Scientist: Our target is an S-adenosylmethionine tRNA ribosyltransferase from Actinomycetes, possibly just one domain: MDVDETGRALEQSILDLLAARAPTSTICPSEAARSVGSEDGWRNLMEPARRAARRLVAAGEVEVLQGGRVVDPATATGPIRIRRT

The starting antibody Fv is: VH: QVHLVQSGSELKKPGASVKVSCKASGYSIKNIEIKWVRQAPGQGLEWMGWIEAEGGKQAYAQGFTGRFVFSLDTSVDTAFLEISSLKTEDTGIYYCATIVLNQGGDSGFSYELKNVWGRGTLVTVSS VL: QSVLTQPPSASGTPGQSVNISCSGSSSNIGSSDVYWYQQLPGTAPKLLIYRDNKRPSGVPDRFSGSKSDTSASLAISGLRSEDEADYYCATWDKSLDIWLFGGGTKLTVL

Structure prediction before any mutation:
Amino acid sequence: MDVDETGRALEQSILDLLAARAPTSTICPSEAARSVGSEDGWRNLMEPARRAARRLVAAGEVEVLQGGRVVDPATATGPIRIRRT
Amino acid sequence: QVHLVQSGSELKKPGASVKVSCKASGYSIKNIEIKWVRQAPGQGLEWMGWIEAEGGKQAYAQGFTGRFVFSLDTSVDTAFLEISSLKTEDTGIYYCATIVLNQGGDSGFSYELKNVWGRGTLVTVSS
Amino acid sequence: QSVLTQPPSASGTPGQSVNISCSGSSSNIGSSDVYWYQQLPGTAPKLLIYRDNKRPSGVPDRFSGSKSDTSASLAISGLRSEDEADYYCATWDKSLDIWLFGGGTKLTVL
């Protein structure tokens, strides 16, 4: 259950990053991780950022892409992009 | 800590070209979307469009699709606006702007949203 | 004429509140996030409100945003002389596929 403060901050940073851009723009999870994490520790937030993106997909807020195509975040491996729905 | 430093004012004749620069410091231009805004003398803000390095994406608002070209040079973290075939109605202040999210304070696991504008570049087109 | 309609001027006295309206349509305010910008005389614009009602770091809470249907409002409470500025709403228009600015409102603090 417990989505901690970090997970909530990552979700909000994803939404704020997307809101700052045109609706067709995408972001990488690393942008959210860098916004929340320290310069030396943000990489540790990469997997939490991907989990935050999955939660936002489940909430209908965003979609996840690979190679320009919407994919199921549960099965995607490798680099992803995030876009608002 | 993020700054957008714009090039100095320009005085041009109709038909000439101008290239306005917008250098980012404190953040990589690869990770932001640069928006361009025009403001004619005594007038409101006009949305010109945007450019981002990721995916090579850019778009121009209606009215800015011909003589206005955005570009980036990521090696020097600089965005450019080039205006060709200048007309007197191109006179105005040209701003670059972005929004960044910075890690917010000592606790970690938080962030702050910052809106950053250049100071503007005055382009005067006069015969 | 701007697609997003703002009153061209507004005024108030120090300590009072003022609302600045922004009227649009279902293709913009009715379906997209609203932003508000402040432009002090001779300076670049500054973001006051994003995503309808959120404030960036450093913007005091006496600035607040709201929207209903196809209209948005910027409320400024506890007016101060330094609030004298031009104010612009902005949003995305899904029909035109562009960002929009309102025509701007000049606020005078008397």

How does it sit?

Colleague: CDR-H3 lies against the helices bearing S13, D16 and S35, CDR-H1 and CDR-H2 meet the R21–T26 loop and R81, and the light chain flanks D16 through P23. Antibody residues carry H: or L:, numbered sequentially along each chain; target residues have no prefix. These structures, and whether a substitution strengthens, weakens or preserves binding, are computed rather than measured.

Scientist: L:Y35 hydrogen-bonds to the A19 backbone. What does L:Y35F do?

Colleague: It is predicted to stabilize the complex and becomes the running best. The phenylalanine only grazes A19 and A20. Perhaps the hydroxyl's bond does not repay the cost of shedding water beside these alanines.

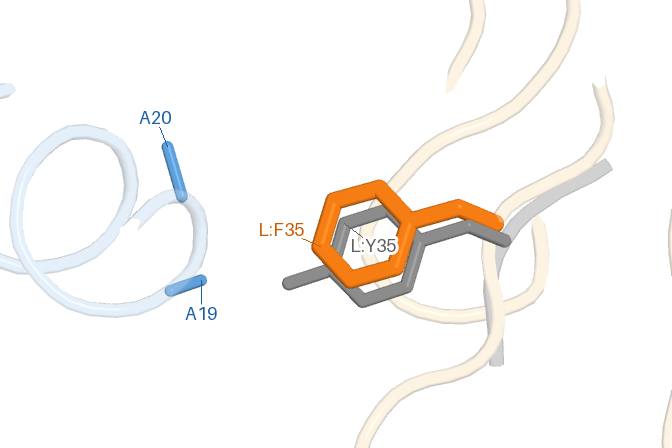
L:Y35F beside A19 and A20, with the old side chain gray, the new one orange and target residues blue. In every panel, a dashed line is a polar contact in that particular model; the description keeps to bonds found in a majority of the models.

Scientist: H:K57 bonds to the T24 backbone. And H:K57R?

Colleague: The modelled interface is about as good, so the running best stands. Arginine bonds to T24 and rests against it, apparently filling the same role.

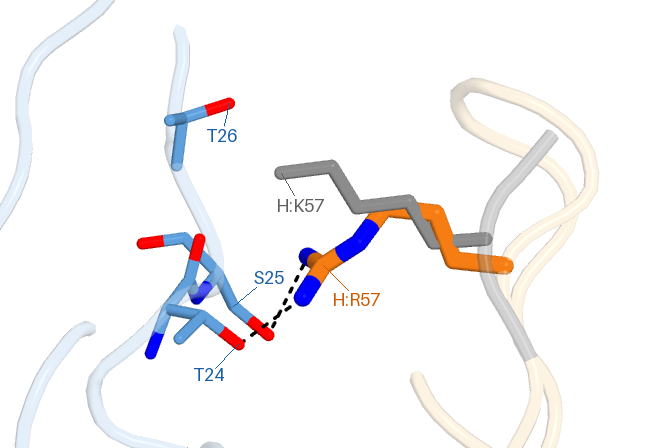
H:K57R near T24, S25 and T26.

Scientist: Take H:E33R with H:S107V. H:E33 touches R21 and bonds to S25; H:S107 has no lasting contact.

Colleague: The modelled interface deteriorates. Valine stays unengaged. Arginine reaches T26 and forms a salt bridge with E31, but sits close to R21 and R81, while H:N31, H:W50 and H:E52 lose contacts. Repulsion between positive charges is a plausible cause.

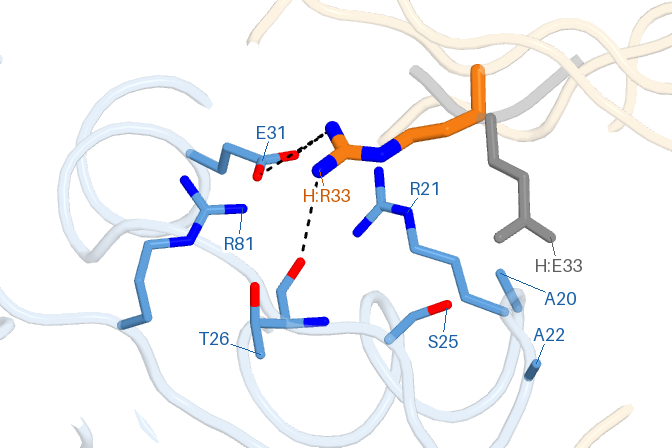
H:E33R among R21, S25, T26, E31 and R81.

Scientist: What about H:D106S with H:F109L? In the running best, H:D106 has no stable partner and H:F109 leans on T6.

Colleague: Predicted stability is essentially unchanged, and neither is kept. Serine brushes S38 and leucine still meets T6, so that contact seems not to need a ring.

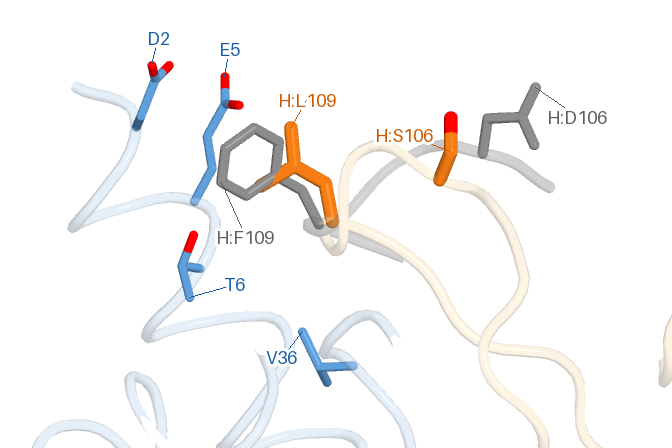
H:F109L and H:D106S, with D2, E5, T6 and V36.

Scientist: H:I99 lies against A20, and H:L101 nestles among S13, D16, L17 and S35. How do H:I99M and H:L101W fare?

Colleague: Together they are predicted to destabilize the complex severely. Methionine keeps A20, but tryptophan leaves S13 and S35 for a position against D16, L17 and A20. H:E52, H:Q103 and H:L113 also lose contacts. The ring may be too bulky, though methionine could share the blame.

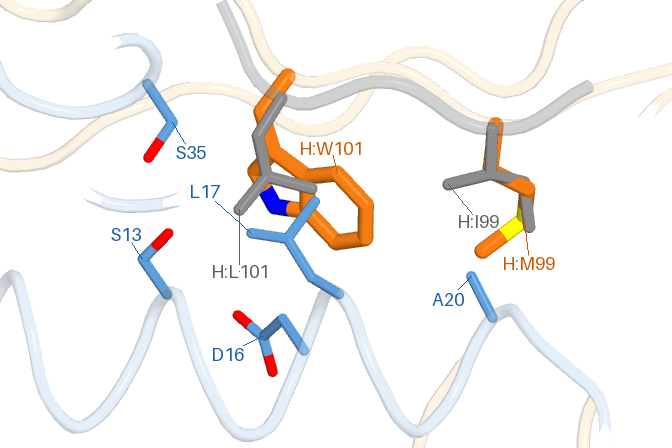
H:L101W and H:I99M, with S13, D16, L17, A20 and S35.

Scientist: And H:G108A with H:F109Y? The glycine makes no consistent contact, and the phenylalanine touches T6.

Colleague: The modelled interface holds level, leaving the running best in place. Alanine finds no partner and tyrosine keeps T6, suggesting that this edge tolerates several side chains.

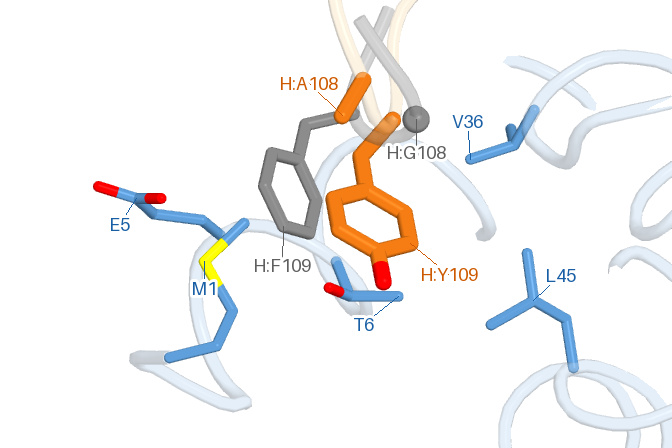
H:F109Y and H:G108A, with M1, E5, T6 and V36.

Scientist: Suppose H:E33R comes with H:N102V. The glutamate meets R21 and S25, while H:N102 skims S35.

Colleague: This mutant is predicted to destabilize the complex. Valine still skims S35. Arginine retains the S25 bond but crowds the positive R21, and the same neighbours lose contacts as before. That recurrence points toward H:E33R, although it never appears alone.

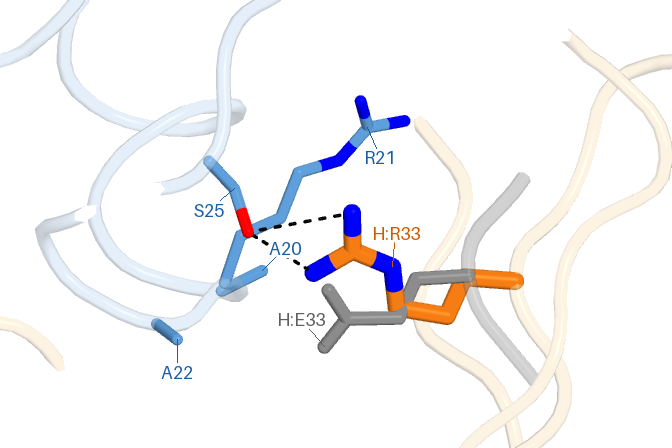
H:E33R beside A20, R21, A22 and S25.

Scientist: Consider H:L101F plus the reversion L:F35Y. The leucine touches S13, D16, L17 and S35; L:F35 grazes A19 and A20.

Colleague: The modelled interface deteriorates sharply. Tyrosine regains its A19 bond, but we already know it is the less favored residue there. H:F101 loses S13 and S35, as tryptophan did, and H:L113 loses D16. An aromatic ring probably fits poorly between these helices.

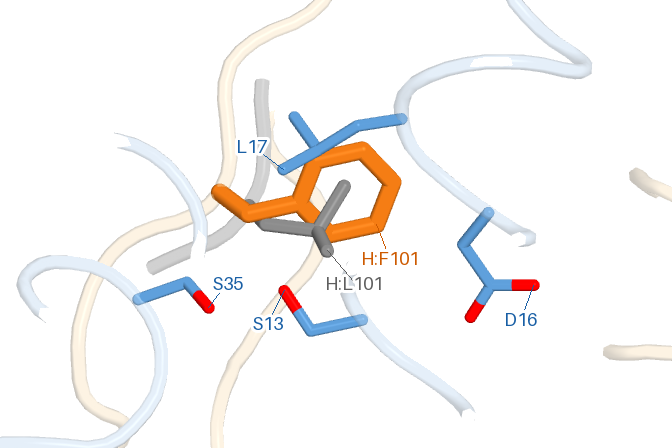
H:L101F with S13, D16, L17 and S35.

Scientist: H:K35 bonds to the A20 backbone, and H:E54 forms a salt bridge with R81. What happens with H:K35V and H:E54D?

Colleague: The modelled interface improves, and both enter the running best. Valine has no regular target contact, while aspartate keeps R81 and adds a bond to T26. H:E52 and H:I99 gain backbone bonds to T26 and R21, though H:K57, H:L101 and H:Q103 give up contacts. The shorter acid may seat the loop better, or removing a positive charge near R21 may help; their shares cannot be separated.

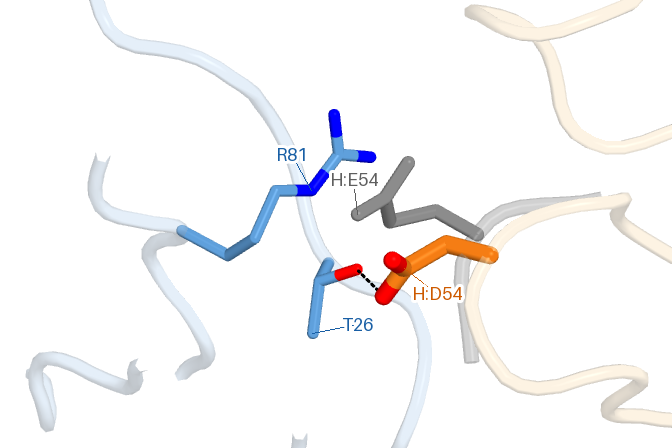
H:E54D with T26 and R81, the old binder overlaid on the new pose.

Scientist: H:E52 now rests against S25 and bonds to it and to the T26 backbone. What of H:E52S?

Colleague: It is predicted to destabilize the complex greatly. The mutant cannot be placed reliably, so its contacts are unknown. Serine is presumably too short to maintain those bonds.

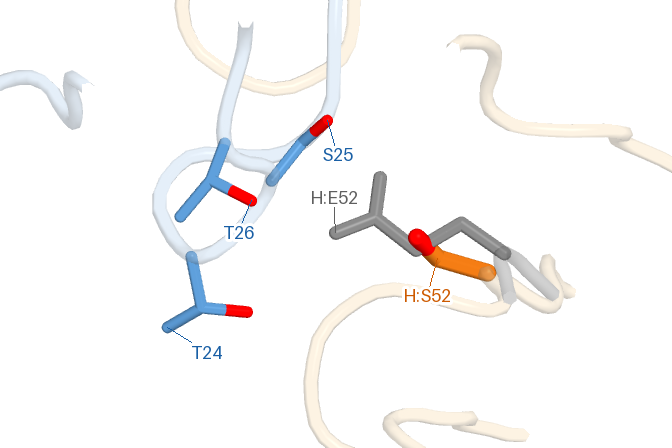
H:E52S near T24, S25 and T26, the mutant overlaid on the earlier design's pose.

Scientist: How about H:I32V with L:F35Y? H:I32 lightly touches R21, and L:F35 now sits against A20.

Colleague: The modelled interface deteriorates greatly. Valine still brushes R21 and tyrosine bonds to A19. H:E33 picks up S25, but H:E52 loses both S25 and T26. That loss may matter, though the local contacts do not show which substitution causes it.

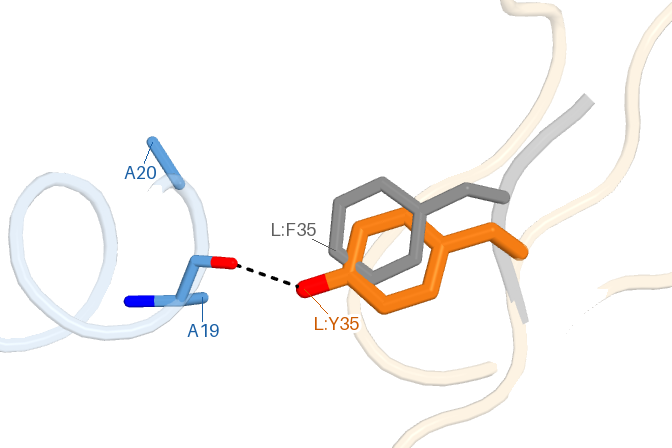
L:F35Y beside A19 and A20.

Scientist: H:G55 has no persistent target contact. What does H:G55E bring?

Colleague: It is predicted to destabilize the complex. The glutamate bonds to T26 and pairs with R81, yet H:E52 loses S25 and T26, and H:D54 ends up near the negative E31. The added acid seems to disrupt a better arrangement.

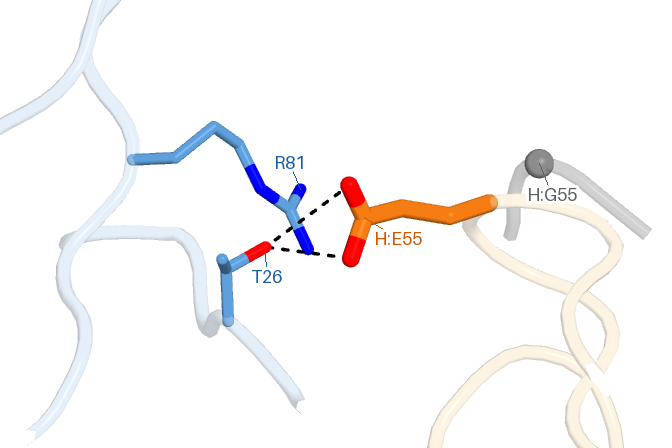
H:G55E with T26 and R81, the old binder overlaid on the new pose.

Scientist: Take H:L101S with L:Y50L. H:L101 contacts S13, L17 and S35, while the framework residue L:Y50 touches and bonds to D16.

Colleague: The modelled interface deteriorates drastically, with no trustworthy pose to inspect. Serine would offer less nonpolar surface, and leucine cannot supply tyrosine's hydrogen bond. Either could be responsible.

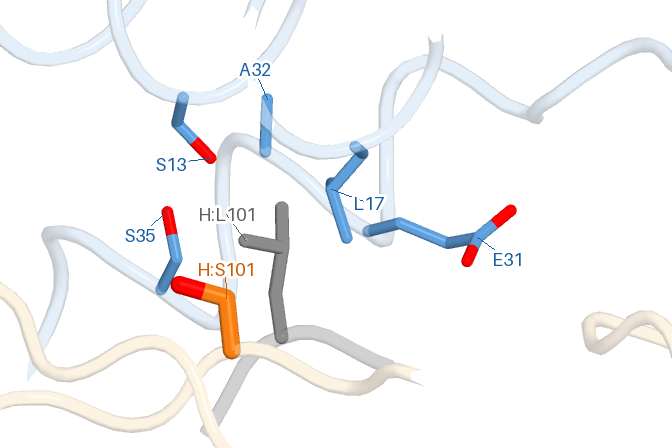
H:L101S with S13, L17, E31, A32 and S35.

Scientist: And H:G105P with H:S107Q? H:G105 brushes V36 and G37; H:S107 has no regular partner.

Colleague: The pair is predicted to stabilize the complex and joins the running best. Proline makes no lasting contact, but glutamine lies against S38, H:Q103 meets S35, and H:G108 forms a backbone-to-backbone bond with V36. Proline may stiffen CDR-H3 while glutamine extends its reach, though neither is tested alone.

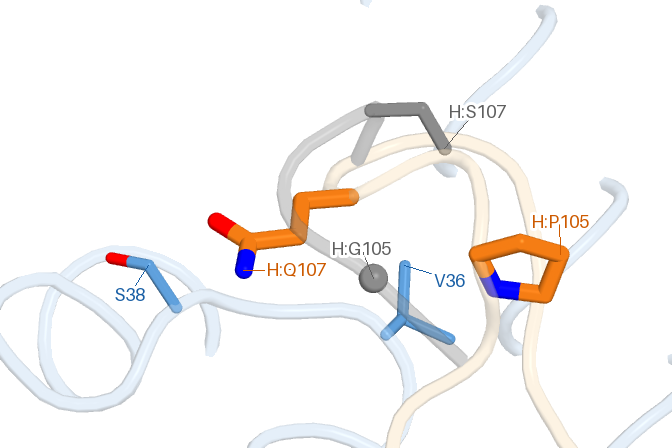
H:S107Q and H:G105P near V36 and S38.

Scientist: H:D54 bonds to T26 and forms a salt bridge with R81. What follows from H:D54T?

Colleague: The modelled interface deteriorates. Threonine touches R81 without the salt bridge or the T26 bond, and H:E52 loses T26 too. H:K57 regains T24 but approaches the positive R83. A negative charge appears useful here.

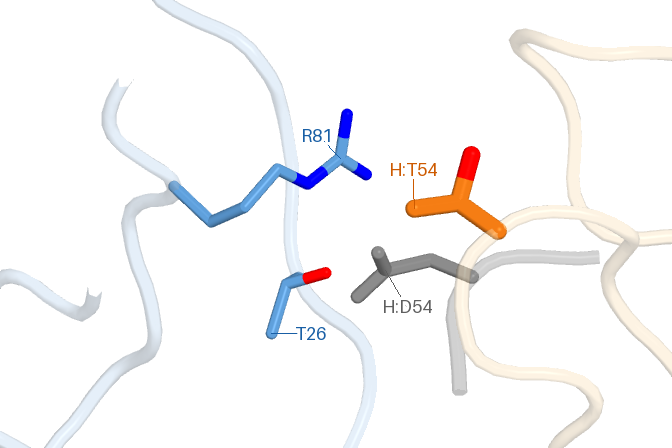
H:D54T with T26 and R81.

Scientist: H:L113 rests against D16 and L17. How does H:L113F fare?

Colleague: It is predicted to destabilize the complex, so leucine stays. Phenylalanine keeps D16 but trades L17 for A20, suggesting that the rigid ring follows the helix surface less well.

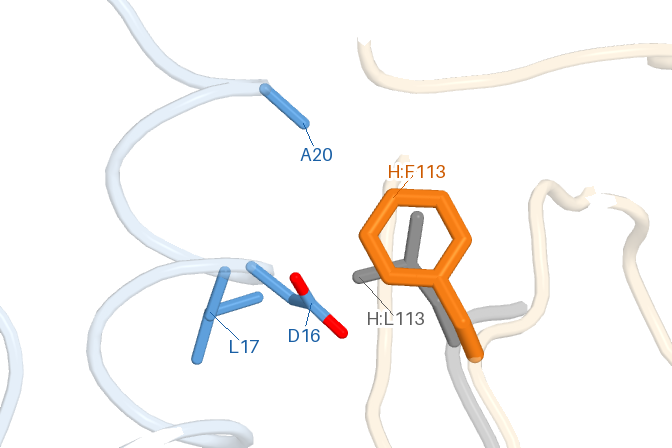
H:L113F with D16, L17 and A20.

Scientist: Which design is best overall?

Colleague: The one carrying L:Y35F, H:K35V, H:E54D, H:G105P and H:S107Q. It is predicted to form a far more stable complex than the start, with a confidently modelled interface.

Its sequence is: VH: QVHLVQSGSELKKPGASVKVSCKASGYSIKNIEIVWVRQAPGQGLEWMGWIEADGGKQAYAQGFTGRFVFSLDTSVDTAFLEISSLKTEDTGIYYCATIVLNQGPDQGFSYELKNVWGRGTLVTVSS VL: QSVLTQPPSASGTPGQSVNISCSGSSSNIGSSDVFWYQQLPGTAPKLLIYRDNKRPSGVPDRFSGSKSDTSASLAISGLRSEDEADYYCATWDKSLDIWLFGGGTKLTVL

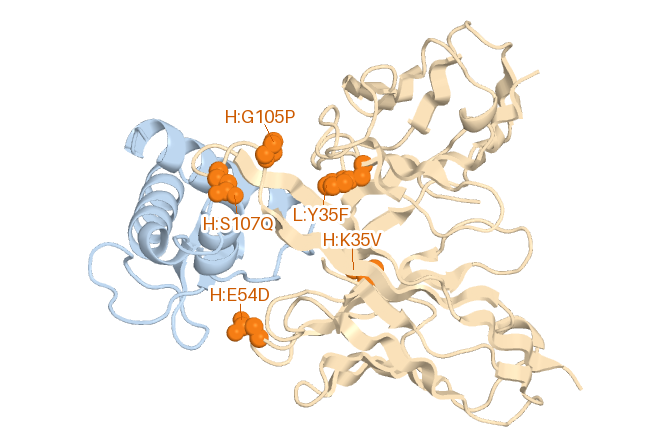
The whole final complex, with the target pale blue, the binder pale orange and side chains that differ from the start as orange spheres.

Scientist: So what does this target want from a binder?

Colleague: The predictions favor acids facing the R21–T26 loop and R81: H:E33 beside R21, H:E52 reaching S25 and T26, and H:D54, adopted alongside H:V35, pairing with R81. Against the helices they favor aliphatic side chains at H:I99, H:L101 and H:L113, with phenylalanine at L:F35 beside A20. D16 is met by H:Y111, L:Y50, L:R51 and L:K54, although none is changed alone. H:P105 and H:Q107 together suit the V36–S38 edge, while H:K57 and H:F109 tolerate similar replacements.

They argue against a positive charge beside R21, rings replacing H:L101 or H:L113, and restoring the hydroxyl on L:F35. They also discourage shortening H:E52 to serine, neutralizing H:D54 or putting another acid at H:G55, where new bonds come at the expense of existing ones.